# Fitting an antibody to a mixed surface on thioredoxin

A surface that mixes greasy and charged side chains poses an awkward chemical problem. Nonpolar groups gain from being covered, while charged groups pay for losing water unless they find a partner. This site on thioredoxin from Pseudomonadota has both kinds, with prolines and leucine alongside arginines, glutamates and aspartate.

The binder is an antibody Fv. All structures and binding outcomes here come from computed predictions of the interface, and none is measured.

Target sequence: MADTSVPDFFQRFPMERVTTGELDAELARDDDRIVILFLWGRDCPNCDIAKRQILLTPERFAWPEVRWLHDNVYDDPKMATRFGLHGIPALFVFHRGKKLGRITSWPGADAFVDAVNRQIAATGATA

Starting design: VH: EVQLVESGGGLMRPGGSLKLSCAASGFFFAVFVMSWVRQTPEKRLEWVAYIEQLGSKAYYADTEKGRFTISRDNAKNTLYLQLSSLKIEDTAMYYCVRSNDPKFVKAYWGQGTSVTVSS VL: DIKMTQSPSSMYASLGERVTFTCKASQDVKDDLSWFQQRPGKSPKTLIYRASRLHDGVPSRFSGSGSGQDYSLTISSLEYEDMGVYFCLQSRKLPYTFGGGTKLELK

A model of the two together, with the target as the first chain:
């Protein structure tokens, strides 16, 4: 019920679902884009806020230099264990298989966009 | 639901020009990569071009070098292909393709529009 | 250009059979490999992207495998609606190139 409170988000915005078992292979790809892993689940008002804010201005979140991955940690709880999650949403940033950091909770659209732009600049990631 | 509807195809003579359109609906057009792929009468599939989400960069197959221009109007949710200096070998069904990235991740195909070039 | 070679060019198979199509690239495409199905008179549909990931709505009887230069598409138990032509595409290096297709017909 609550995990569908933002209808069709993953059909409307380009994120690829990845399970715990698939994640290492996805991070190891020969790809210069930054990976943002969006971890979410049901009964998560802050997850819904993040999804709604992305859908308000979706072009701000569609960097050619970024590859979006996601997982529902209620359906795949090993992902939460892997990252030692204390809460959701959680967003982890990688480049060339190296974890660059995490964005704990949803900081709002402007702060998030600024943080990602800084990572693109710092890494020199290309599409 | 994702819908991609191509139009603007027709019968042309060699040397002519034609502009194809692809009307998109059911998704936020500006956040997806858009491509053109064609299918020859012999049923071979040929990638033609793709264009990045904001339209700032476009990439082309070598055989279309300088003759075709891909563009997009994100305000109108429409993808375009300008075909110029048409040759008989440009005869094909032209498909609009939406993908999450340039690598055809989660690609959705349109219905196609037919271009026939003959003397 | 990367040449994509599909085999066989055509095949007949019975309902319920396991069938496998192959796609060989002239150089390593690093899993940037997609599979498409085209039923008679229809536009292509995506089955598999990134060598092994199943596209939305595609039945689980379809699977993709392989790496490097050698890729396969398997249908575990053939159904009537699986008749058509199957194409692979490499999206590693421009220009992107398709294989010549494998036509599947039911006995």

HC and LC mark the antibody's heavy and light chains, each numbered sequentially, and residues without either label belong to the target. Each mutant is made from, and compared with, the best design so far.

## 1. What do HC Val31→Ala, HC Arg98→Asp and LC Arg53→Tyr do together?

Result: The mutant is predicted to bind far worse and is dropped. It has no reliable modelled position, so only the old contacts can guide us.

HC Val31, in the binding loop CDR-H1, rests against Pro14, Pro58 and Ala62, while HC Arg98 in CDR-H3 only grazes Gln11. LC Arg53 in CDR-L2 forms salt bridges with Glu16, Glu22 and Glu26. Losing nonpolar bulk or charge pairing could each be costly.

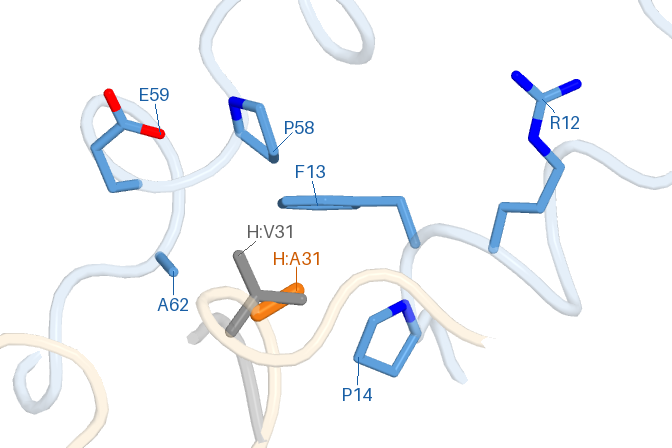
HC Val31→Ala near Pro14, Pro58 and Ala62, with the old side chain gray, the new one orange and target residues blue. Each close-up shows one of several predicted models, with close polar atoms joined by dashes; the text goes by what most predictions agree on, which may be fewer bonds.

## 2. How does HC Phe32→Tyr fare?

Result: This substitution is predicted to strengthen binding, and it is carried forward.

HC Phe32 in CDR-H1 lies against Arg12 and Pro14. Tyrosine keeps the Pro14 contact but gives up Arg12, and its hydroxyl shows no hydrogen bond to the target. The contacts do not explain the gain.

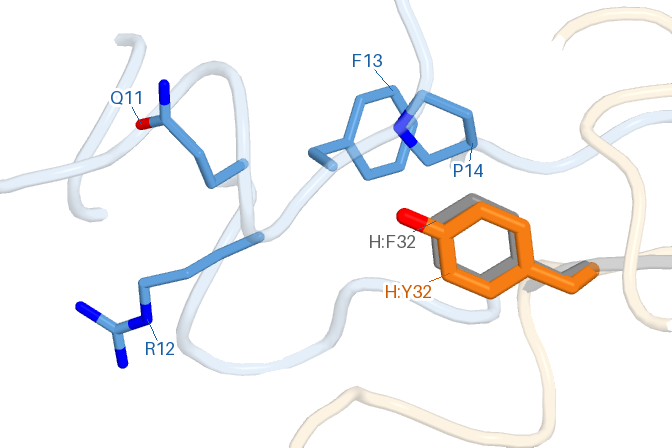
HC Phe32→Tyr beside Arg12, Phe13 and Pro14.

## 3. What follows from HC Phe28→Tyr with LC Asp32→Ser?

Result: The pair is predicted to weaken binding and is set aside.

At HC 28 in CDR-H1, tyrosine preserves the packing against Arg12, Leu55 and Pro58 and adds a hydrogen bond to Arg12. In CDR-L1, serine reduces the LC Asp32 salt bridge with Arg29 to a hydrogen bond. LC Lys30 and LC Arg92 also lose contacts with Asp30. Poorer charge pairing is a plausible cause, though neither substitution is tested alone.

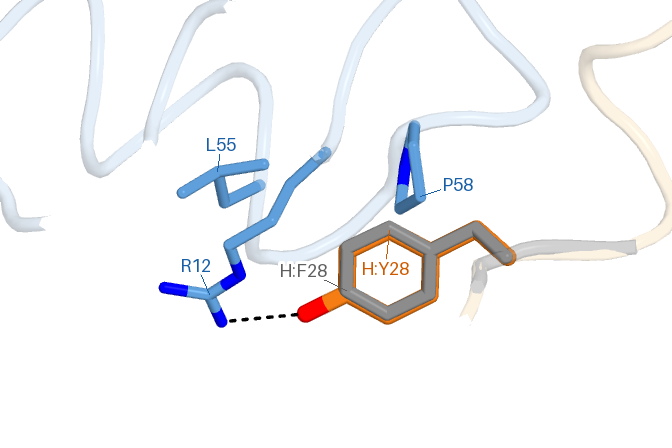
HC Phe28→Tyr among Arg12, Leu55 and Pro58.

## 4. Does HC Val105→Thr make a difference?

Result: The swap is predicted to be harmless but no real help, so valine stays.

Neither side chain at this CDR-H3 position holds a lasting target contact, which may be why a similarly sized polar residue is tolerated. A backbone hydrogen bond between LC Lys30 and Arg29 disappears at little apparent cost.

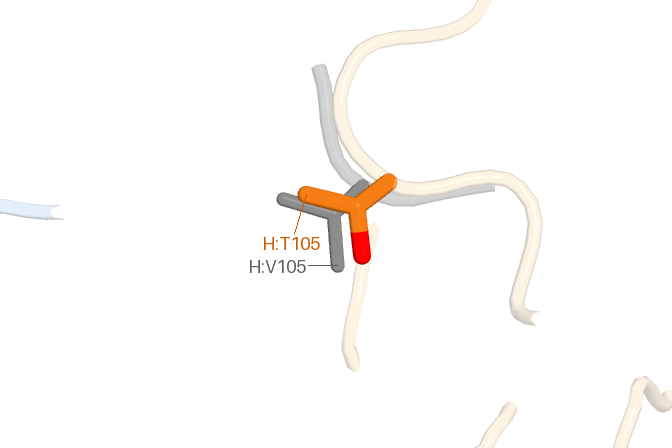
HC Val105→Thr, with no target residue close enough to draw.

## 5. What happens with LC Arg53→Ile?

Result: Predicted binding is far worse, and arginine is retained.

LC Arg53 pairs with Glu22 and Glu26 and hydrogen-bonds to the Arg17 backbone. Short and uncharged, isoleucine can do none of this and makes no persistent contact. HC Gln53 picks up Pro64, while LC Lys30 loses its backbone bond to Arg29. Because this is a lone substitution, it is good evidence that the acidic patch favors a long, positive partner.

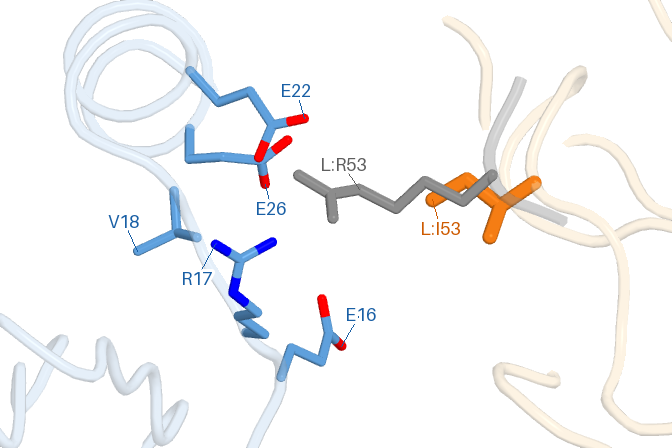
LC Arg53→Ile facing Arg17, Glu22 and Glu26.

## 6. How do HC Tyr32→Phe, HC Lys106→Asn and LC Asp31→Asn combine?

Result: Together they are predicted to destabilize the complex greatly, and none is kept.

HC Phe32 covers Arg12 and Phe13 as well as Pro14. The other substitutions remove peripheral charges: HC 106 in CDR-H3 goes from no stable contact to brushing Met15, and LC 31 in CDR-L1 loses a faint contact with Arg29. Elsewhere, packing against Phe13, Pro64 and Arg33 slips, including that of HC Asp101. These scattered shifts identify no single culprit.

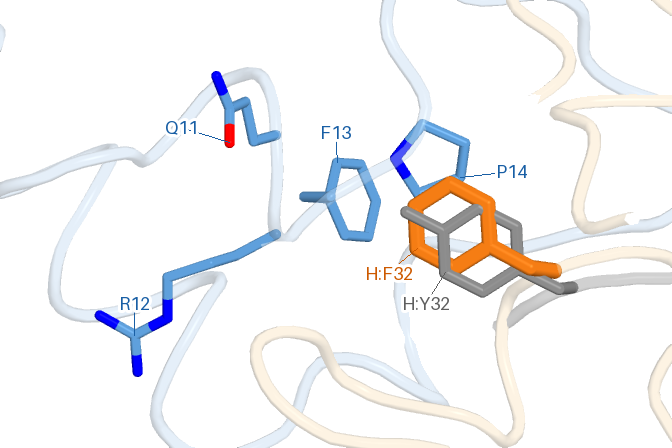
HC Tyr32→Phe next to Arg12, Phe13 and Pro14.

## 7. What about HC Phe28→Gln, HC Tyr32→Ser and LC Arg53→Asp?

Result: This combination is predicted to be very harmful and is discarded. The model cannot place it with confidence.

It removes the rings that cover Leu55, Pro58 and Pro14, and puts a negative charge where arginine paired with Glu22 and Glu26. Lost packing and charge repulsion are both likely contributors.

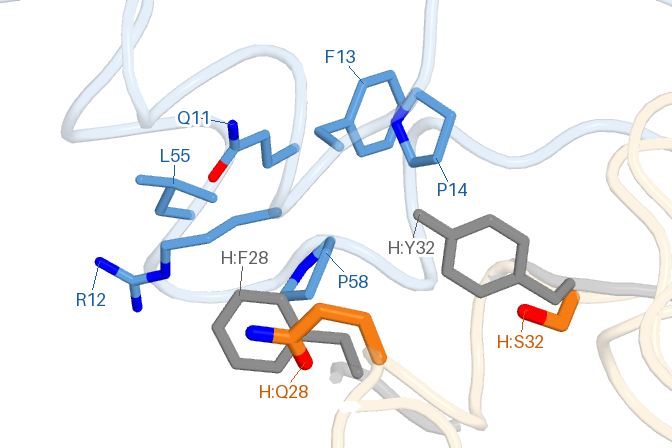
HC Phe28→Gln and HC Tyr32→Ser near Arg12, Pro14, Leu55 and Pro58.

## 8. What is the effect of HC Glu52→Arg with HC Lys103→Arg?

Result: The mutant is predicted to bind better and becomes the best design so far.

HC 52 in CDR-H2 touches Pro64 before and after its charge reverses. HC 103 in CDR-H3 moves from grazing Arg33 to sitting near the like-charged Arg29, hardly an obvious benefit.

The gain may come from neighbors. HC Ala30 and HC Val31 now meet Glu59, and HC Gln53 hydrogen-bonds to the Ala62 backbone, although some contacts go, including the LC Arg50 salt bridge with Glu16. The credit belongs to the pair.

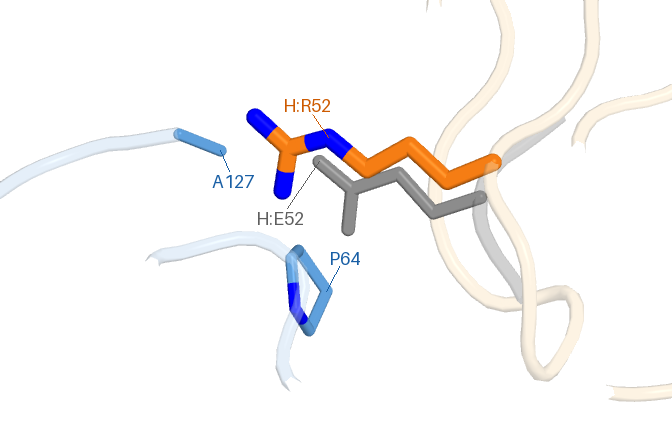
HC Glu52→Arg beside Pro64 and Ala127.

## 9. Where do HC Asp101→Ala, HC Val105→Ile and LC Tyr49→Ser lead?

Result: They are predicted to weaken binding severely, leaving no dependable model of the complex, and are dropped.

HC Asp101 in CDR-H3 has a salt bridge with Arg33 that alanine cannot supply. HC Val105 by now leans on Glu16, which the framework residue LC Tyr49 just brushes. The missing acid is a natural suspect, but the reshaping around Glu16 could also matter.

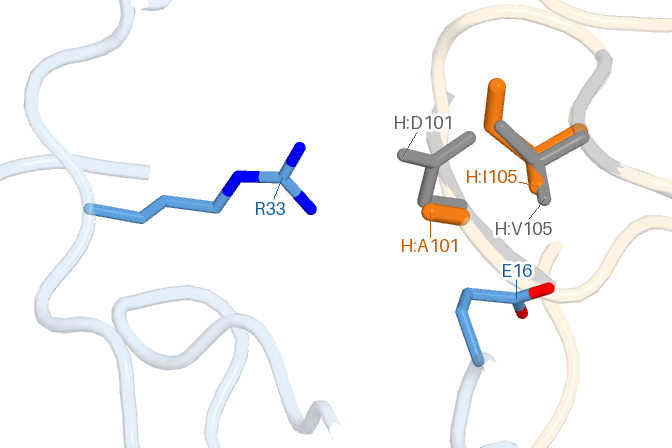
HC Asp101→Ala and HC Val105→Ile near Arg33 and Glu16, with the mutant laid onto the earlier design's pose.

## 10. What comes of HC Tyr32→Phe, LC Asp32→Glu and LC Arg92→Lys?

Result: The set is predicted to stabilize the complex, and all of it is carried forward.

HC Phe32 again spreads across Arg12, Phe13 and Pro14. The longer LC Glu32 keeps the salt bridge with Arg29. In CDR-L3, LC Lys92 keeps the one with Asp30 but loses arginine's packing and backbone hydrogen bond.

HC Phe28 and HC Arg98 gain hydrogen bonds to the backbones of Arg12 and Gln11, respectively, and HC Asp101 now also pairs with Arg29. These gains may outweigh lost packing at Pro64. Since tyrosine wins at HC 32 in mutant 2, phenylalanine cannot be assumed to deserve the credit.

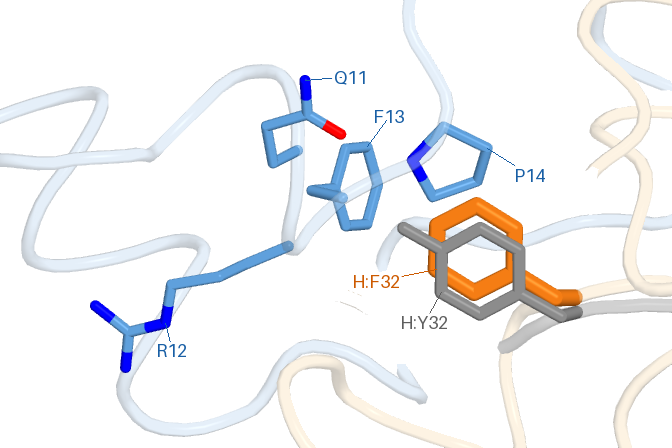
HC Tyr32→Phe alongside Gln11, Arg12, Phe13 and Pro14.

## 11. How does the interface take HC Val105→Tyr and HC Lys106→Val?

Result: Worse binding is predicted, so both are left behind.

HC Tyr105 keeps valine's contact with Glu16 and extends to hydrogen-bond with Arg29. HC Val106 gives up lysine's light contacts with Phe10, Met15 and Glu16. Meanwhile, LC Lys30 loses its salt bridge with Asp30, and HC Arg52 and HC Arg103 approach target arginines. The new hydrogen bond may not repay this disturbance to the surrounding charges.

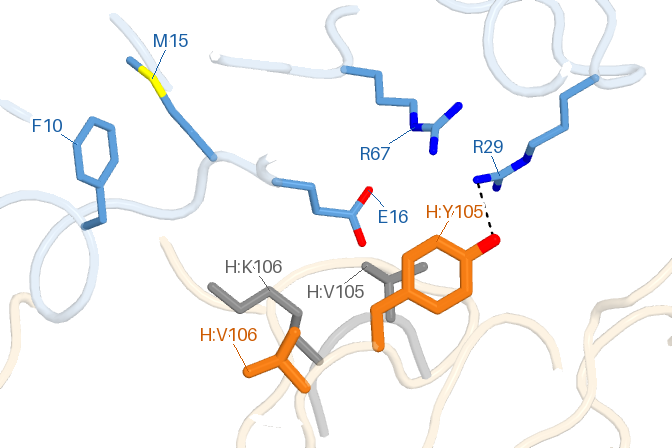
HC Val105→Tyr and HC Lys106→Val near Met15, Glu16 and Arg29.

## 12. Does LC Asp56→Ser change anything?

Result: The substitution is predicted to be harmful, and aspartate stays.

Neither residue at this CDR-L2 position engages the target consistently, and the mixed shifts elsewhere offer no clear explanation. An indirect effect of removing negative charge is possible.

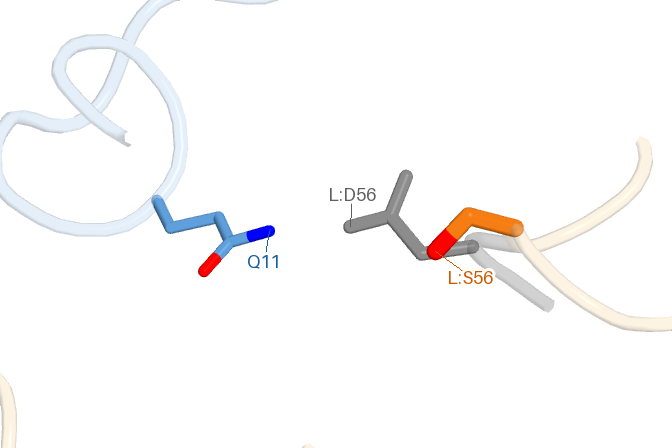
LC Asp56→Ser with Gln11.

## 13. What does HC Gln53→Val do?

Result: Predicted binding is essentially unchanged, and glutamine remains.

In CDR-H2, HC Gln53 skims Ala62, Trp63 and Pro64. Valine settles against Pro64, a reasonable nonpolar match, while HC Val31 gains packing with Phe13 and HC Asp101 with Arg33. Extra contacts need not improve a prediction.

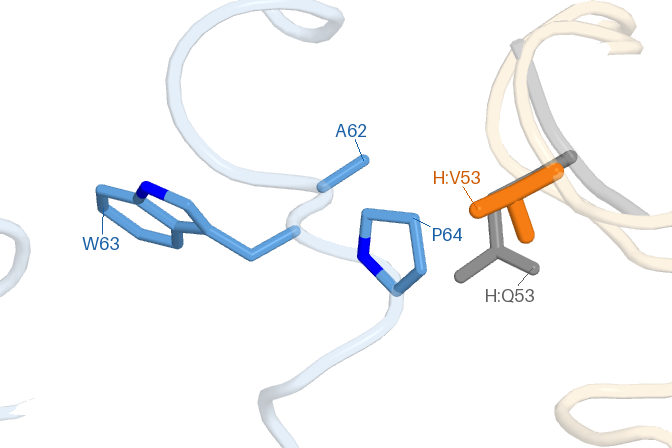
HC Gln53→Val beside Ala62, Trp63 and Pro64.

## 14. How do HC Gln53→Lys, HC Val105→Thr and LC Glu32→Asp fare?

Result: This mutant is predicted to bind worse and is not kept.

HC Lys53 lies against Ala62 with no acidic partner. HC Thr105 still touches Glu16, and LC Asp32 still pairs with Arg29. As in mutants 3 and 11, however, LC Lys30 loses its salt bridge with Asp30. That recurring loss may contribute, though no single substitution can be blamed.

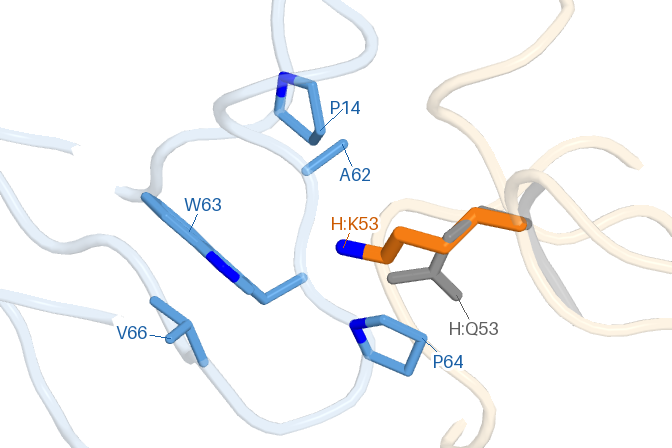
HC Gln53→Lys near Ala62, Trp63 and Pro64.

## 15. What happens with HC Phe27→Ile, HC Asp101→Gln and LC Arg53→Trp?

Result: A large loss of binding is predicted, with no trustworthy placement on the target, and the mutant is dropped.

HC Phe27 in CDR-H1 makes only glancing contact with Gln11 and Arg12. The other substitutions neutralize HC Asp101, partner to Arg29 and Arg33, and LC Arg53, partner to Glu22 and Glu26. Given mutant 5, losing the arginine may be enough to explain the drop.

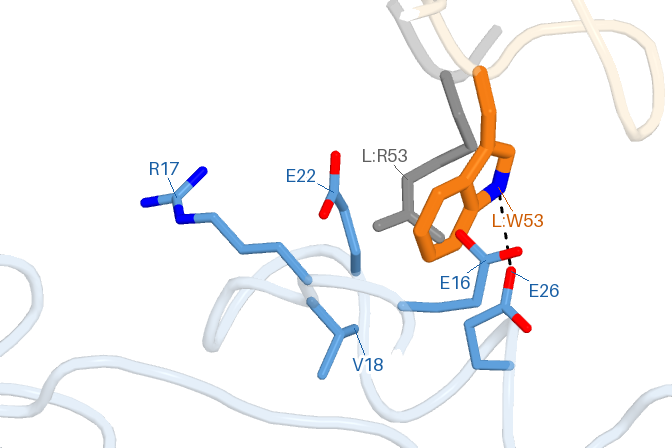
LC Arg53→Trp facing Arg17, Glu22 and Glu26.

## What this target wants

The best design overall is mutant 10, which is predicted to bind far better than the start and has a confidently modelled interface. It carries HC Glu52→Arg, HC Lys103→Arg, LC Asp32→Glu and LC Arg92→Lys, with HC 32 back at phenylalanine.

Final design: VH: EVQLVESGGGLMRPGGSLKLSCAASGFFFAVFVMSWVRQTPEKRLEWVAYIRQLGSKAYYADTEKGRFTISRDNAKNTLYLQLSSLKIEDTAMYYCVRSNDPRFVKAYWGQGTSVTVSS VL: DIKMTQSPSSMYASLGERVTFTCKASQDVKDELSWFQQRPGKSPKTLIYRASRLHDGVPSRFSGSGSGQDYSLTISSLEYEDMGVYFCLQSKKLPYTFGGGTKLELK

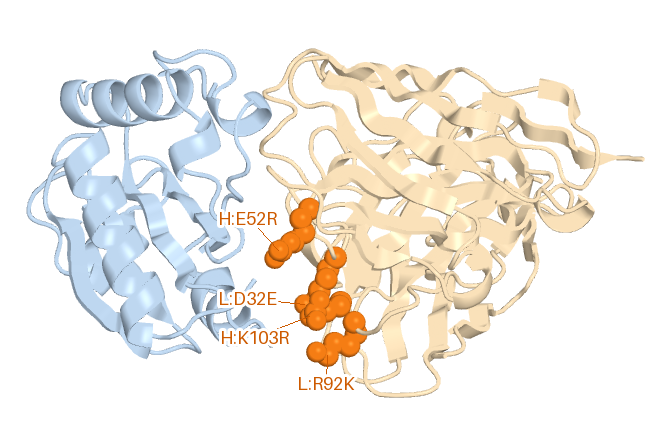
The final complex, with the target pale blue, the binder pale orange and side chains that differ from the start as orange spheres.

The predictions favor nonpolar cover over Pro14, Leu55 and Pro58, supplied by HC Phe28, HC Val31 and an aromatic ring at HC 32. Around that patch they favor matched charges. The clearest case is arginine at LC 53, facing Glu22 and Glu26. Evidence from combined substitutions also supports acids at HC 101 and LC 32 for Arg29, with the former reaching Arg33 too, and basic residues at LC 30 and LC 92 for Asp30. Arginines at HC 52 and HC 103 are favored as a pair, while HC 53 tolerates glutamine or valine.

The predictions argue against replacing LC Arg53, stripping the CDR-H1 rings, or giving up salt bridges in exchange for a new hydrogen bond. Even a charge with no direct partner, such as LC Asp56, is best not assumed to be spare.